Target, a BC1872 family protein from Paenibacillus (possibly a single domain of it): MQPRERDAWIAVDVMGKKKSVFLEGWISTGDFEHCPKPYTTDIGTAWEVAQRYPIMTLTRTQIFEISPAEYSCTFWSDADSSPIEVPATTAQEAVCLAALISVLTQGEGIEE

Starting design, a 65-residue minibinder: NNYPPGMPSIPRKEAERIIEQIREKAKERGRPELVDIAVAAANKLADEGKSPNEILDAMRRVLNQ

Predicted starting complex, target first:
């Protein structure tokens, strides 16, 4: 899946933004059509996703010096918790994927 | 527009006008791919950090095909 497609999915399903009816993969604010923010490729932007959860754990693991670090992110909301860990090669990907899995396994987003 | 580089915005009314015109041309000429071509052009230029006007111009070029 292209980064733009992943970012649009995060924007709509996790962050509650509106899809553009004119430009597929874009976000609408009423007066303007925007590209989705780079949630999956920019850690600062991914932090907006993380801030929607009251409790977050982000772990960086590197088993061997020749391997890239692996990141795992877990979110907790309310008293009900899901132990779904989602490994990724970057912190921003781990955060976004964990948020998306949370939405998909609960059938609803964090909106409202 | 003060979005970070690669995060441009375009006026909704202009996007609407251009896309509706492309939809009419696509239907008239039996070319349903024209909207997809216009959106792909917009995405490419947005990824290159082009200005809103450059993006709109690229979409308008589909109307002239």
């Amino acid at each position: 899946m292209q980064p733009r497609e992943r970012d649009a999915w995060i924007a709509v399903d996790v962050m509650g933004k509106k899809k553009s009816v004119f430009l597929e993969g874009w976000i609408s604010t009423g007066d303007f059509e925007h590209c989705p923010k780079p949630y999956t490729t920019d850690i600062g932007t991914a932090w907006e996703v993380a801030q929607r959860y009251p409790i977050m754990t982000l772990t960086r693991t590197q088993i061997f010096e020749i391997s890239p670090a692996e990141y795992s992110c877990t979110f907790w909301s309310d008293a009900d918790s899901s132990p779904i860990e989602v490994p990724a090669t970057t912190a921003q990907e781990a955060v976004c994927l964990a948020a998306l899995i949370s939405v998909l396994t609960q059938g609803e987003g964090i909106e409202e | 527009n003060n979005y970070p580089p690669g995060m441009p915005s375009i006026p909704r009314k202009e996007a609407e006008r251009i896309i509706e015109q492309i939809r009419e041309k696509a239907k008239e000429r039996g070319r349903p791919e024209l909207v997809d071509i216009a959106v792909a052009a917009a995405n490419k230029l947005a990824d290159e950090g082009k200005s809103p006007n450059e993006i709109l111009d690229a979409m308008r070029r589909v109307l002239n095909q």

The site is mostly loop and short strand, spanning target residues V21 to P38, with R4 contributed by a helix. It offers the hydrophobic side chains of F22, L23 and W26, and a stretch of backbone from D31 to C35 available for hydrogen bonding. The binder meets it with an N-terminal loop, a short strand and three helices. All structures and effects on binding described here are computed, not measured.

## Step 1: R23K and V39L

Binder R23, in helix 1, grazes target V21, and binder V39, in helix 2, packs against target L23. According to the structural model, R23K with V39L leaves binding essentially unaffected, and the starting design remains the current lead. Binder K23 finds no stable partner, while L39 still meets target L23, suggesting room for a slightly larger aliphatic group.

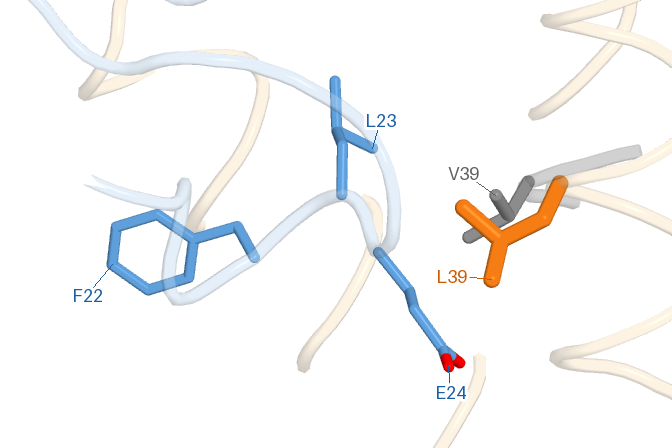
V39L beside target F22, L23 and E24, with the old side chain in gray, the new one in orange and target residues in blue. Throughout, dashed lines are the polar contacts of just the one model drawn; only those that persist from model to model count as bonds in the text.

## Step 2: R12Y

Binder R12, at the start of helix 1, lies against target F22, G30, D31 and E33 and forms a backbone hydrogen bond with D31. R12Y, placed in the current lead, leaves predicted binding about where it was and is not kept. The tyrosine retains the backbone bond and the packing on target F22 and D31, so a positive charge appears dispensable here.

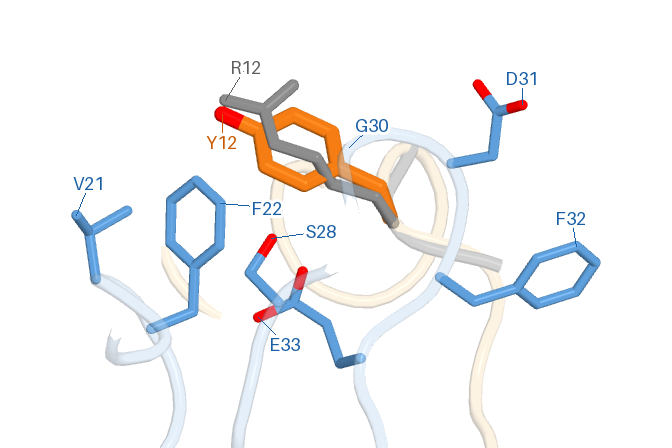
R12Y with target F22, G30, D31 and E33.

## Step 3: A46L

Binder A46, in helix 2, rests against target W26. Compared with the current lead, A46L is predicted to reduce affinity sharply and is discarded. The variant cannot be placed reliably on the target, so its contacts are unknown. The space beside the tryptophan probably accommodates a methyl group but not a leucine side chain.

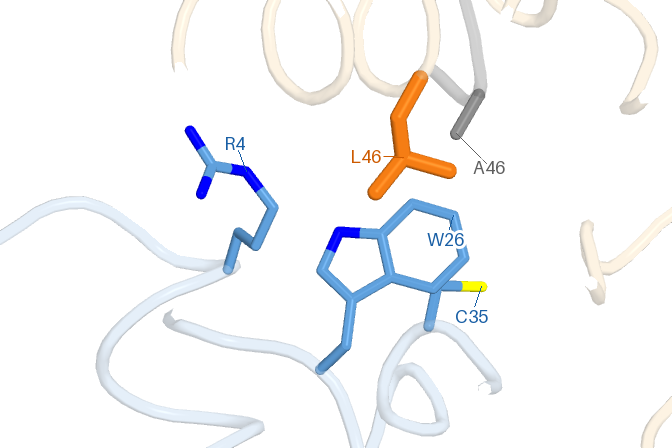
A46L with target R4, W26 and C35.

## Step 4: M7Q and E16D

Binder M7, in the N-terminal loop, packs on target K37 and P38, and binder E16, in helix 1, on target F22. With M7Q and E16D in place, computed binding falls, and neither is retained. Binder Q7 hydrogen bonds to the backbone of target C35 and P36 but leaves P38. Binder D16 still touches target F22 and sits near the like-charged E33. Lost hydrophobic packing, charge repulsion or both could be responsible.

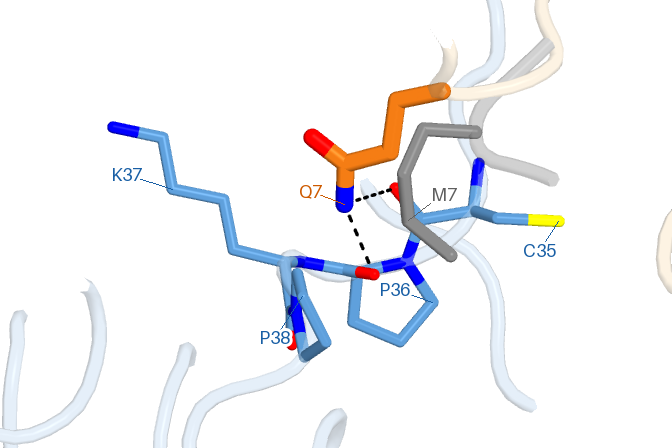
M7Q with target C35, P36, K37 and P38.

## Step 5: R23K

This edit revisits, on its own, binder R23 and its glancing contact with target V21. Predicted binding with R23K holds, and the current lead is unchanged. The lysine again makes no lasting contact, which suggests that the arginine contributes little in this design.

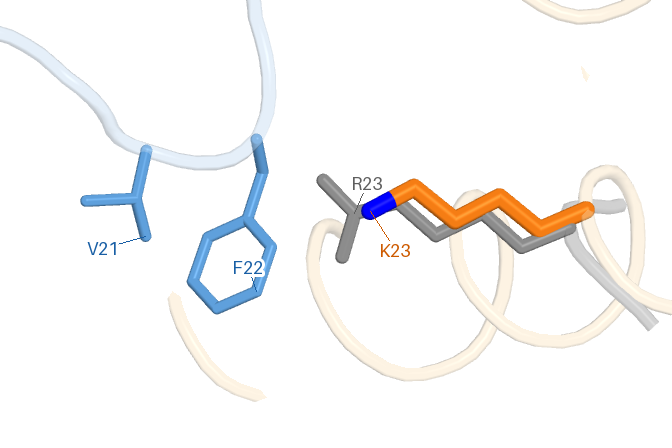
R23K with target V21 and F22.

## Step 6: R12I and R23V

Both edits replace a helix 1 arginine with a β-branched residue: binder R12 lies on target F22, G30, D31 and E33, and binder R23 skims target V21. According to the structural model, the pair decreases binding, so it is dropped. Binder I12 keeps most of its predecessor's contacts, and V23 has no steady partner. Binder P8 loses its backbone bond to target C35, but that also happens in step 1 without apparent cost. The lower helix propensity of β-branched residues is one possible explanation.

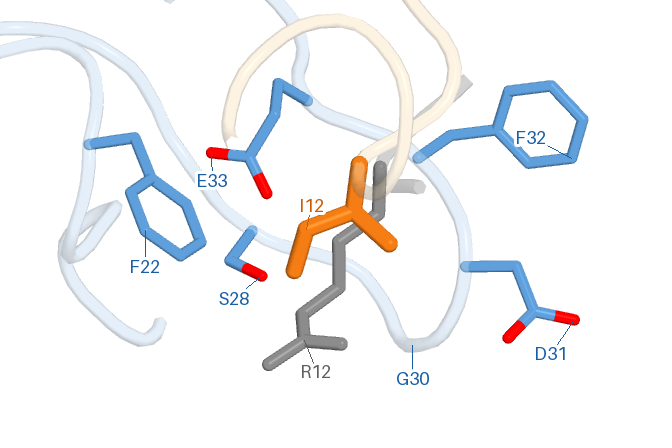
R12I with target F22, G30, D31 and E33.

## Step 7: Y3V and D47N

Binder Y3, in the loop, packs on target H34, and binder D47, in helix 2, forms a salt bridge with target R4. Introduced into the current lead, Y3V with D47N shifts predicted binding unfavorably, and both are set aside. Binder V3 makes no consistent contact, and N47 replaces the ion pair with a hydrogen bond to target R4. Either change could account for the decline.

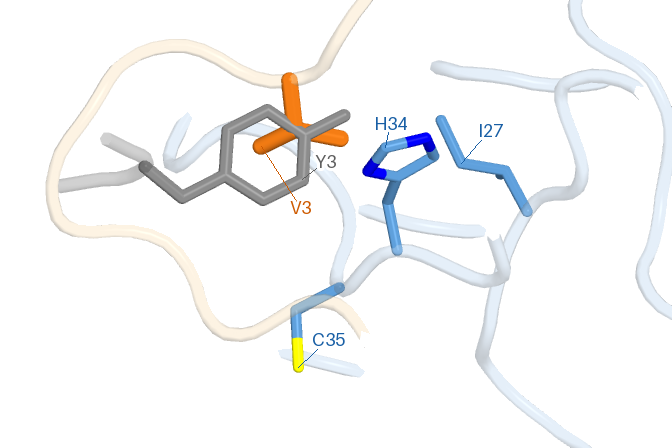
Y3V with target I27, H34 and C35, the old binder overlaid on the new pose.

## Step 8: E16R and D47N

Binder E16 packs on target F22, and binder D47 pairs with target R4. Relative to the current lead, E16R with D47N is predicted to preserve affinity, and the pair is not adopted. Binder R16 stays on target F22, while N47 both packs against and hydrogen bonds to target R4. A neutral partner for that arginine thus seems tolerable. This points toward Y3V as the liability in step 7, unless E16R compensates here.

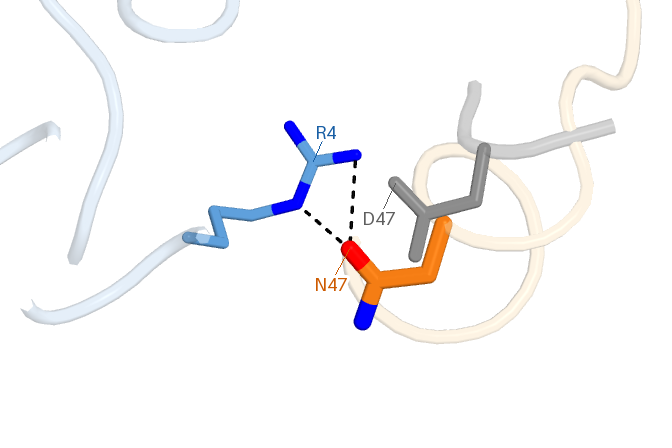
D47N with target R4.

## Step 9: I10N

Binder I10, in the short strand, packs on target W26 and shares a backbone hydrogen bond with target E33. With I10N in place, computed binding falls steeply, and the edit is rejected. No dependable pose emerges. Isoleucine suits both a strand and an aromatic neighbor, so a polar asparagine probably undermines the packing and the backbone pairing together.

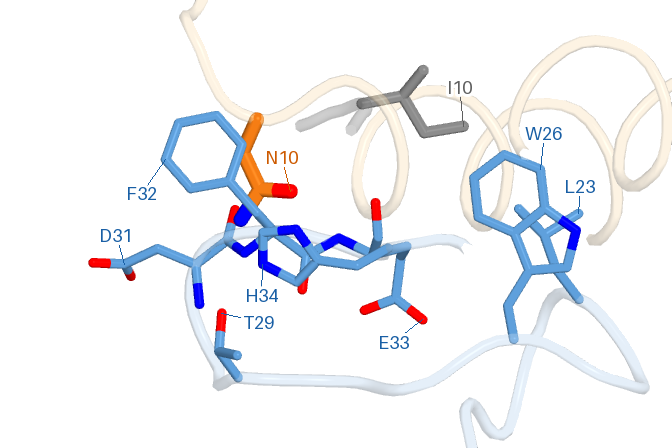
I10N with target L23, W26 and E33, the variant overlaid on the earlier design's pose.

## Step 10: P4D

Binder P4, in the loop, has no persistent contact with the target. Predicted binding with P4D improves, and this variant becomes the current lead. Binder D4 now lies against target K37, although binder I10 loses its contact with target W26 in this model. A carboxylate beside the lysine offers complementary charge, which is the likely source of the gain.

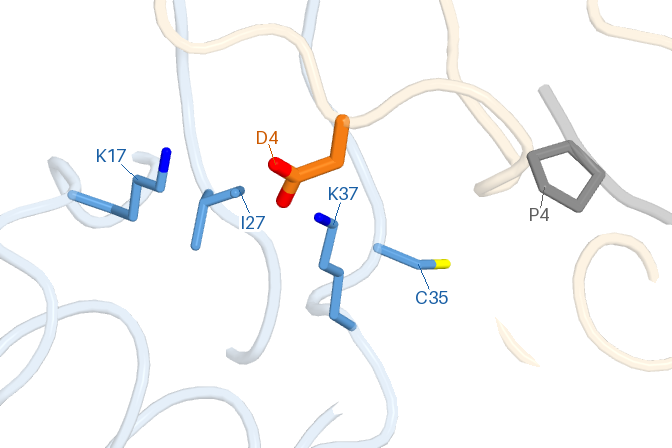
P4D with target I27, C35 and K37, the old binder overlaid on the new pose.

## Step 11: N2P and M7I

Binder N2, in the loop, has no regular partner, whereas binder M7 packs on target K37 and P38. According to the structural model, N2P with M7I increases binding, and both join P4D in the current lead. Binder P2 stays clear of the target, I7 packs on target C35 and K37, and binder R12 gains a hydrogen bond to target S28. Proline and isoleucine both restrict the backbone and may steady the loop, but their contributions cannot be separated.

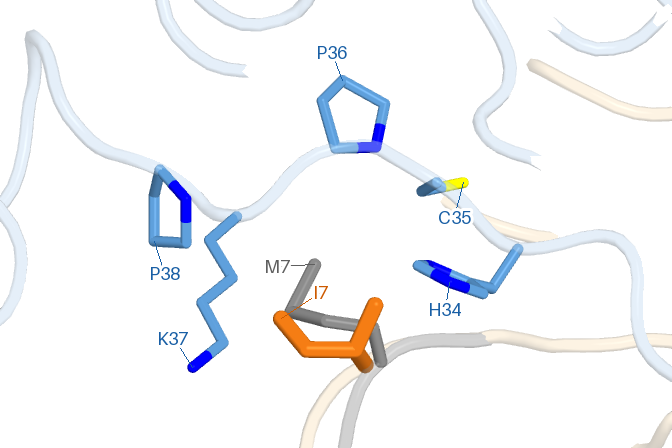
M7I with target C35, K37 and P38.

## Step 12: D47K

This edit reverses the charge of binder D47, the salt bridge partner of target R4. In the current lead, D47K moves predicted binding in an unfavorable direction and is not carried forward. The lysine only brushes target E24, and binder I10 and I19 lose contact with target L23. Since asparagine seems tolerated in step 8, the cost may come from placing a positive charge near the arginine and leaving it unpartnered.

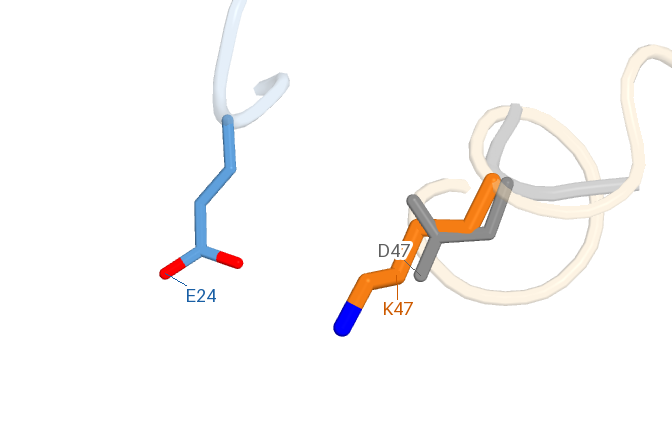
D47K with target E24, the old binder overlaid on the new pose.

## Step 13: R12S and M59F

In the current lead, binder R12 packs on target F22, hydrogen bonds to S28, G30 and D31, and forms a salt bridge with E33. Binder M59, in helix 3, touches target L23. Together, R12S and M59F are predicted to reduce affinity, and neither is kept. Binder S12 makes hydrogen bonds along target G30 to E33 but no longer reaches F22. Binder F59 stays on target L23, while binder I10 and V39 lose it. Disturbed hydrophobic packing at either position may outweigh the new polar contacts.

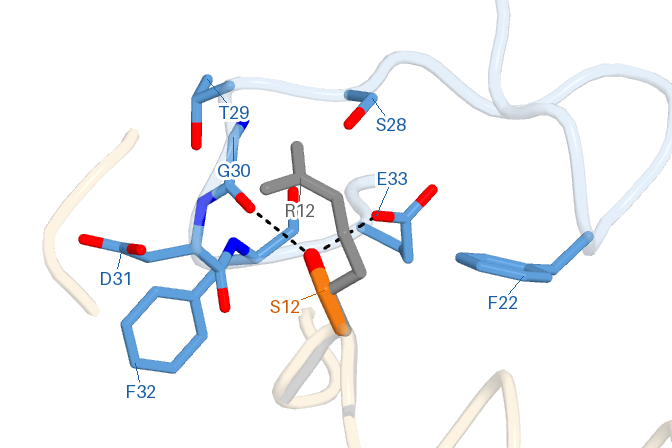
R12S with target F22, G30, D31, F32 and E33.

## Step 14: M59F

Here binder M59, which packs on target L23, is changed alone. With M59F in place, computed binding drops, and the current lead stands. The phenylalanine still touches target L23, but the salt bridge between binder D4 and target K37 disappears, as does a hydrogen bond from binder R23 to target V21. A rigid ring may shift the pose where flexible methionine adapts. This edit could explain step 13, leaving the effect of R12S uncertain.

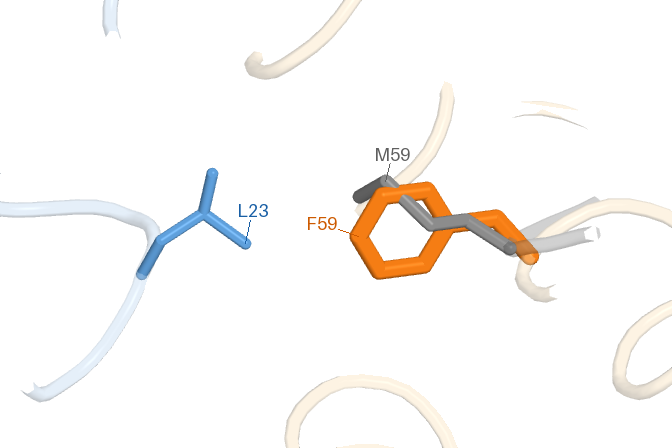
M59F with target L23.

## Step 15: E16M

Binder E16 lies against the ring of target F22. Predicted binding with E16M stays about level, so the glutamate is retained. Methionine makes the same contact, and nothing else changes. Glutamate, arginine and methionine may all serve by offering the ring a run of methylene groups, which the aspartate of step 4 lacks.

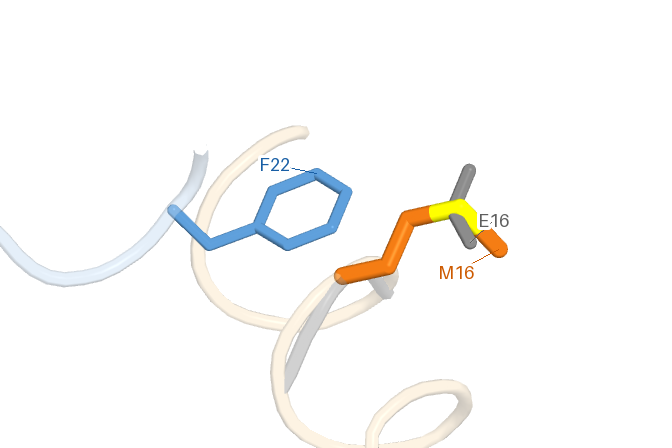
E16M with target F22.

## Step 16: I19E and R23N

Binder I19, in helix 1, packs on both F22 and L23 of the target, and binder R23 now hydrogen bonds to the backbone of target V21. According to the structural model, I19E with R23N weakens binding, and the pair is discarded. Binder E19 touches only target F22, N23 has no stable partner, and binder R12 and E16 come away from target F22. A charge within the hydrophobic patch is a plausible cause, although neither edit is tested alone.

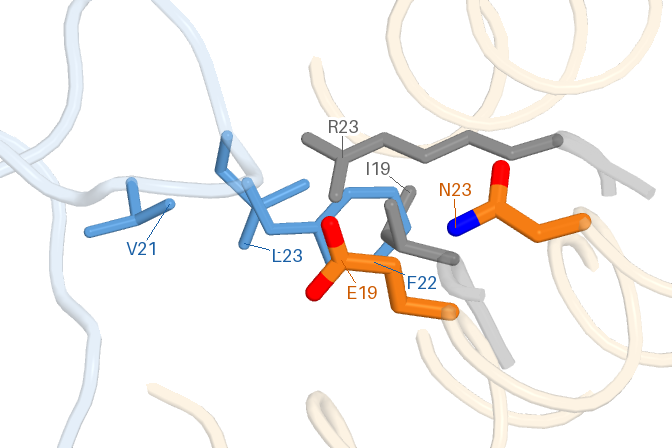
I19E and R23N with target V21, F22 and L23.

## Step 17: Y3I

In the current lead, binder Y3 no longer has a steady contact with the target. Y3I leaves predicted binding much where it was and is not adopted. The isoleucine packs on target T29, F32 and H34, and binder P2 reaches target T29, but binder I19 loses target L23. The gains at the edge may simply offset that more central loss.

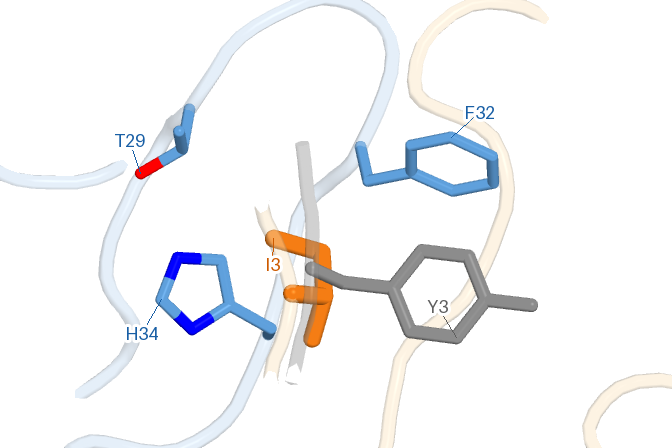
Y3I with target T29, F32 and H34.

## Step 18: I7M and V39I

Binder I7 packs on target C35 and K37, and binder V39 on target L23. Compared with the current lead, I7M with V39I is predicted to lower affinity, and neither is kept. Binder M7 contacts target H34 and K37, and I39 remains on target L23. Binder R12 loses its hydrogen bonds to target S28 and G30 and its salt bridge with E33. The result fits a preference for isoleucine at binder position 7, but V39I may also contribute.

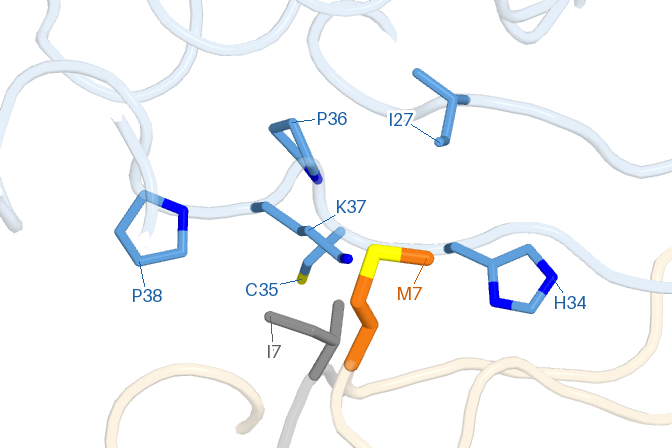
I7M with target H34, C35 and K37.

## Final design

The best design is that of step 11, carrying N2P, P4D and M7I: NPYDPGIPSIPRKEAERIIEQIREKAKERGRPELVDIAVAAANKLADEGKSPNEILDAMRRVLNQ

Its modelled interface is confident, and it is predicted to bind far better than the starting design.

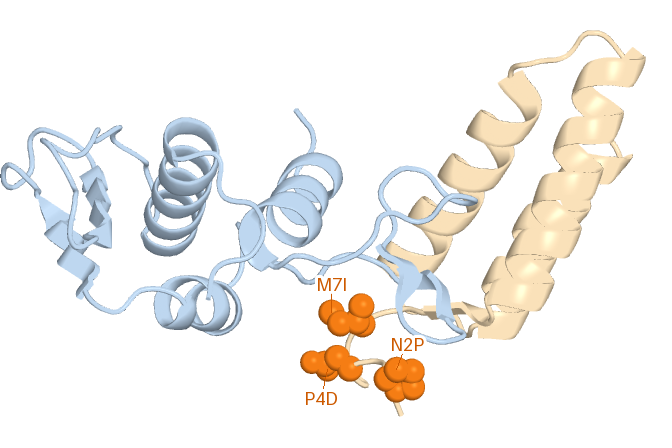
The whole final complex, with the target in pale blue, the binder in pale orange and side chains that differ from the start as orange spheres.

The predictions favor a closely fitted hydrophobic center over target F22, L23 and W26. On the binder, this means isoleucine at position 10, a small residue at 46, aliphatic residues at 19 and 39, and methionine rather than phenylalanine at 59. Backbone hydrogen bonds from binder P8, I10 and R12 to target C35, E33 and D31 align the chains, and binder N43 hydrogen bonds to target W26.

Around that center, the predictions favor an aspartate at binder position 4 facing target K37, probably isoleucine at 7, and aspartate or possibly asparagine at 47 facing target R4. Binder positions 12 and 16 accept several large side chains that reach target F22. The clearest things to avoid are a bulky residue at binder position 46 and a polar one at 10, followed by a positive charge at 47, an aromatic ring at 59 and, less certainly, a charge at 19.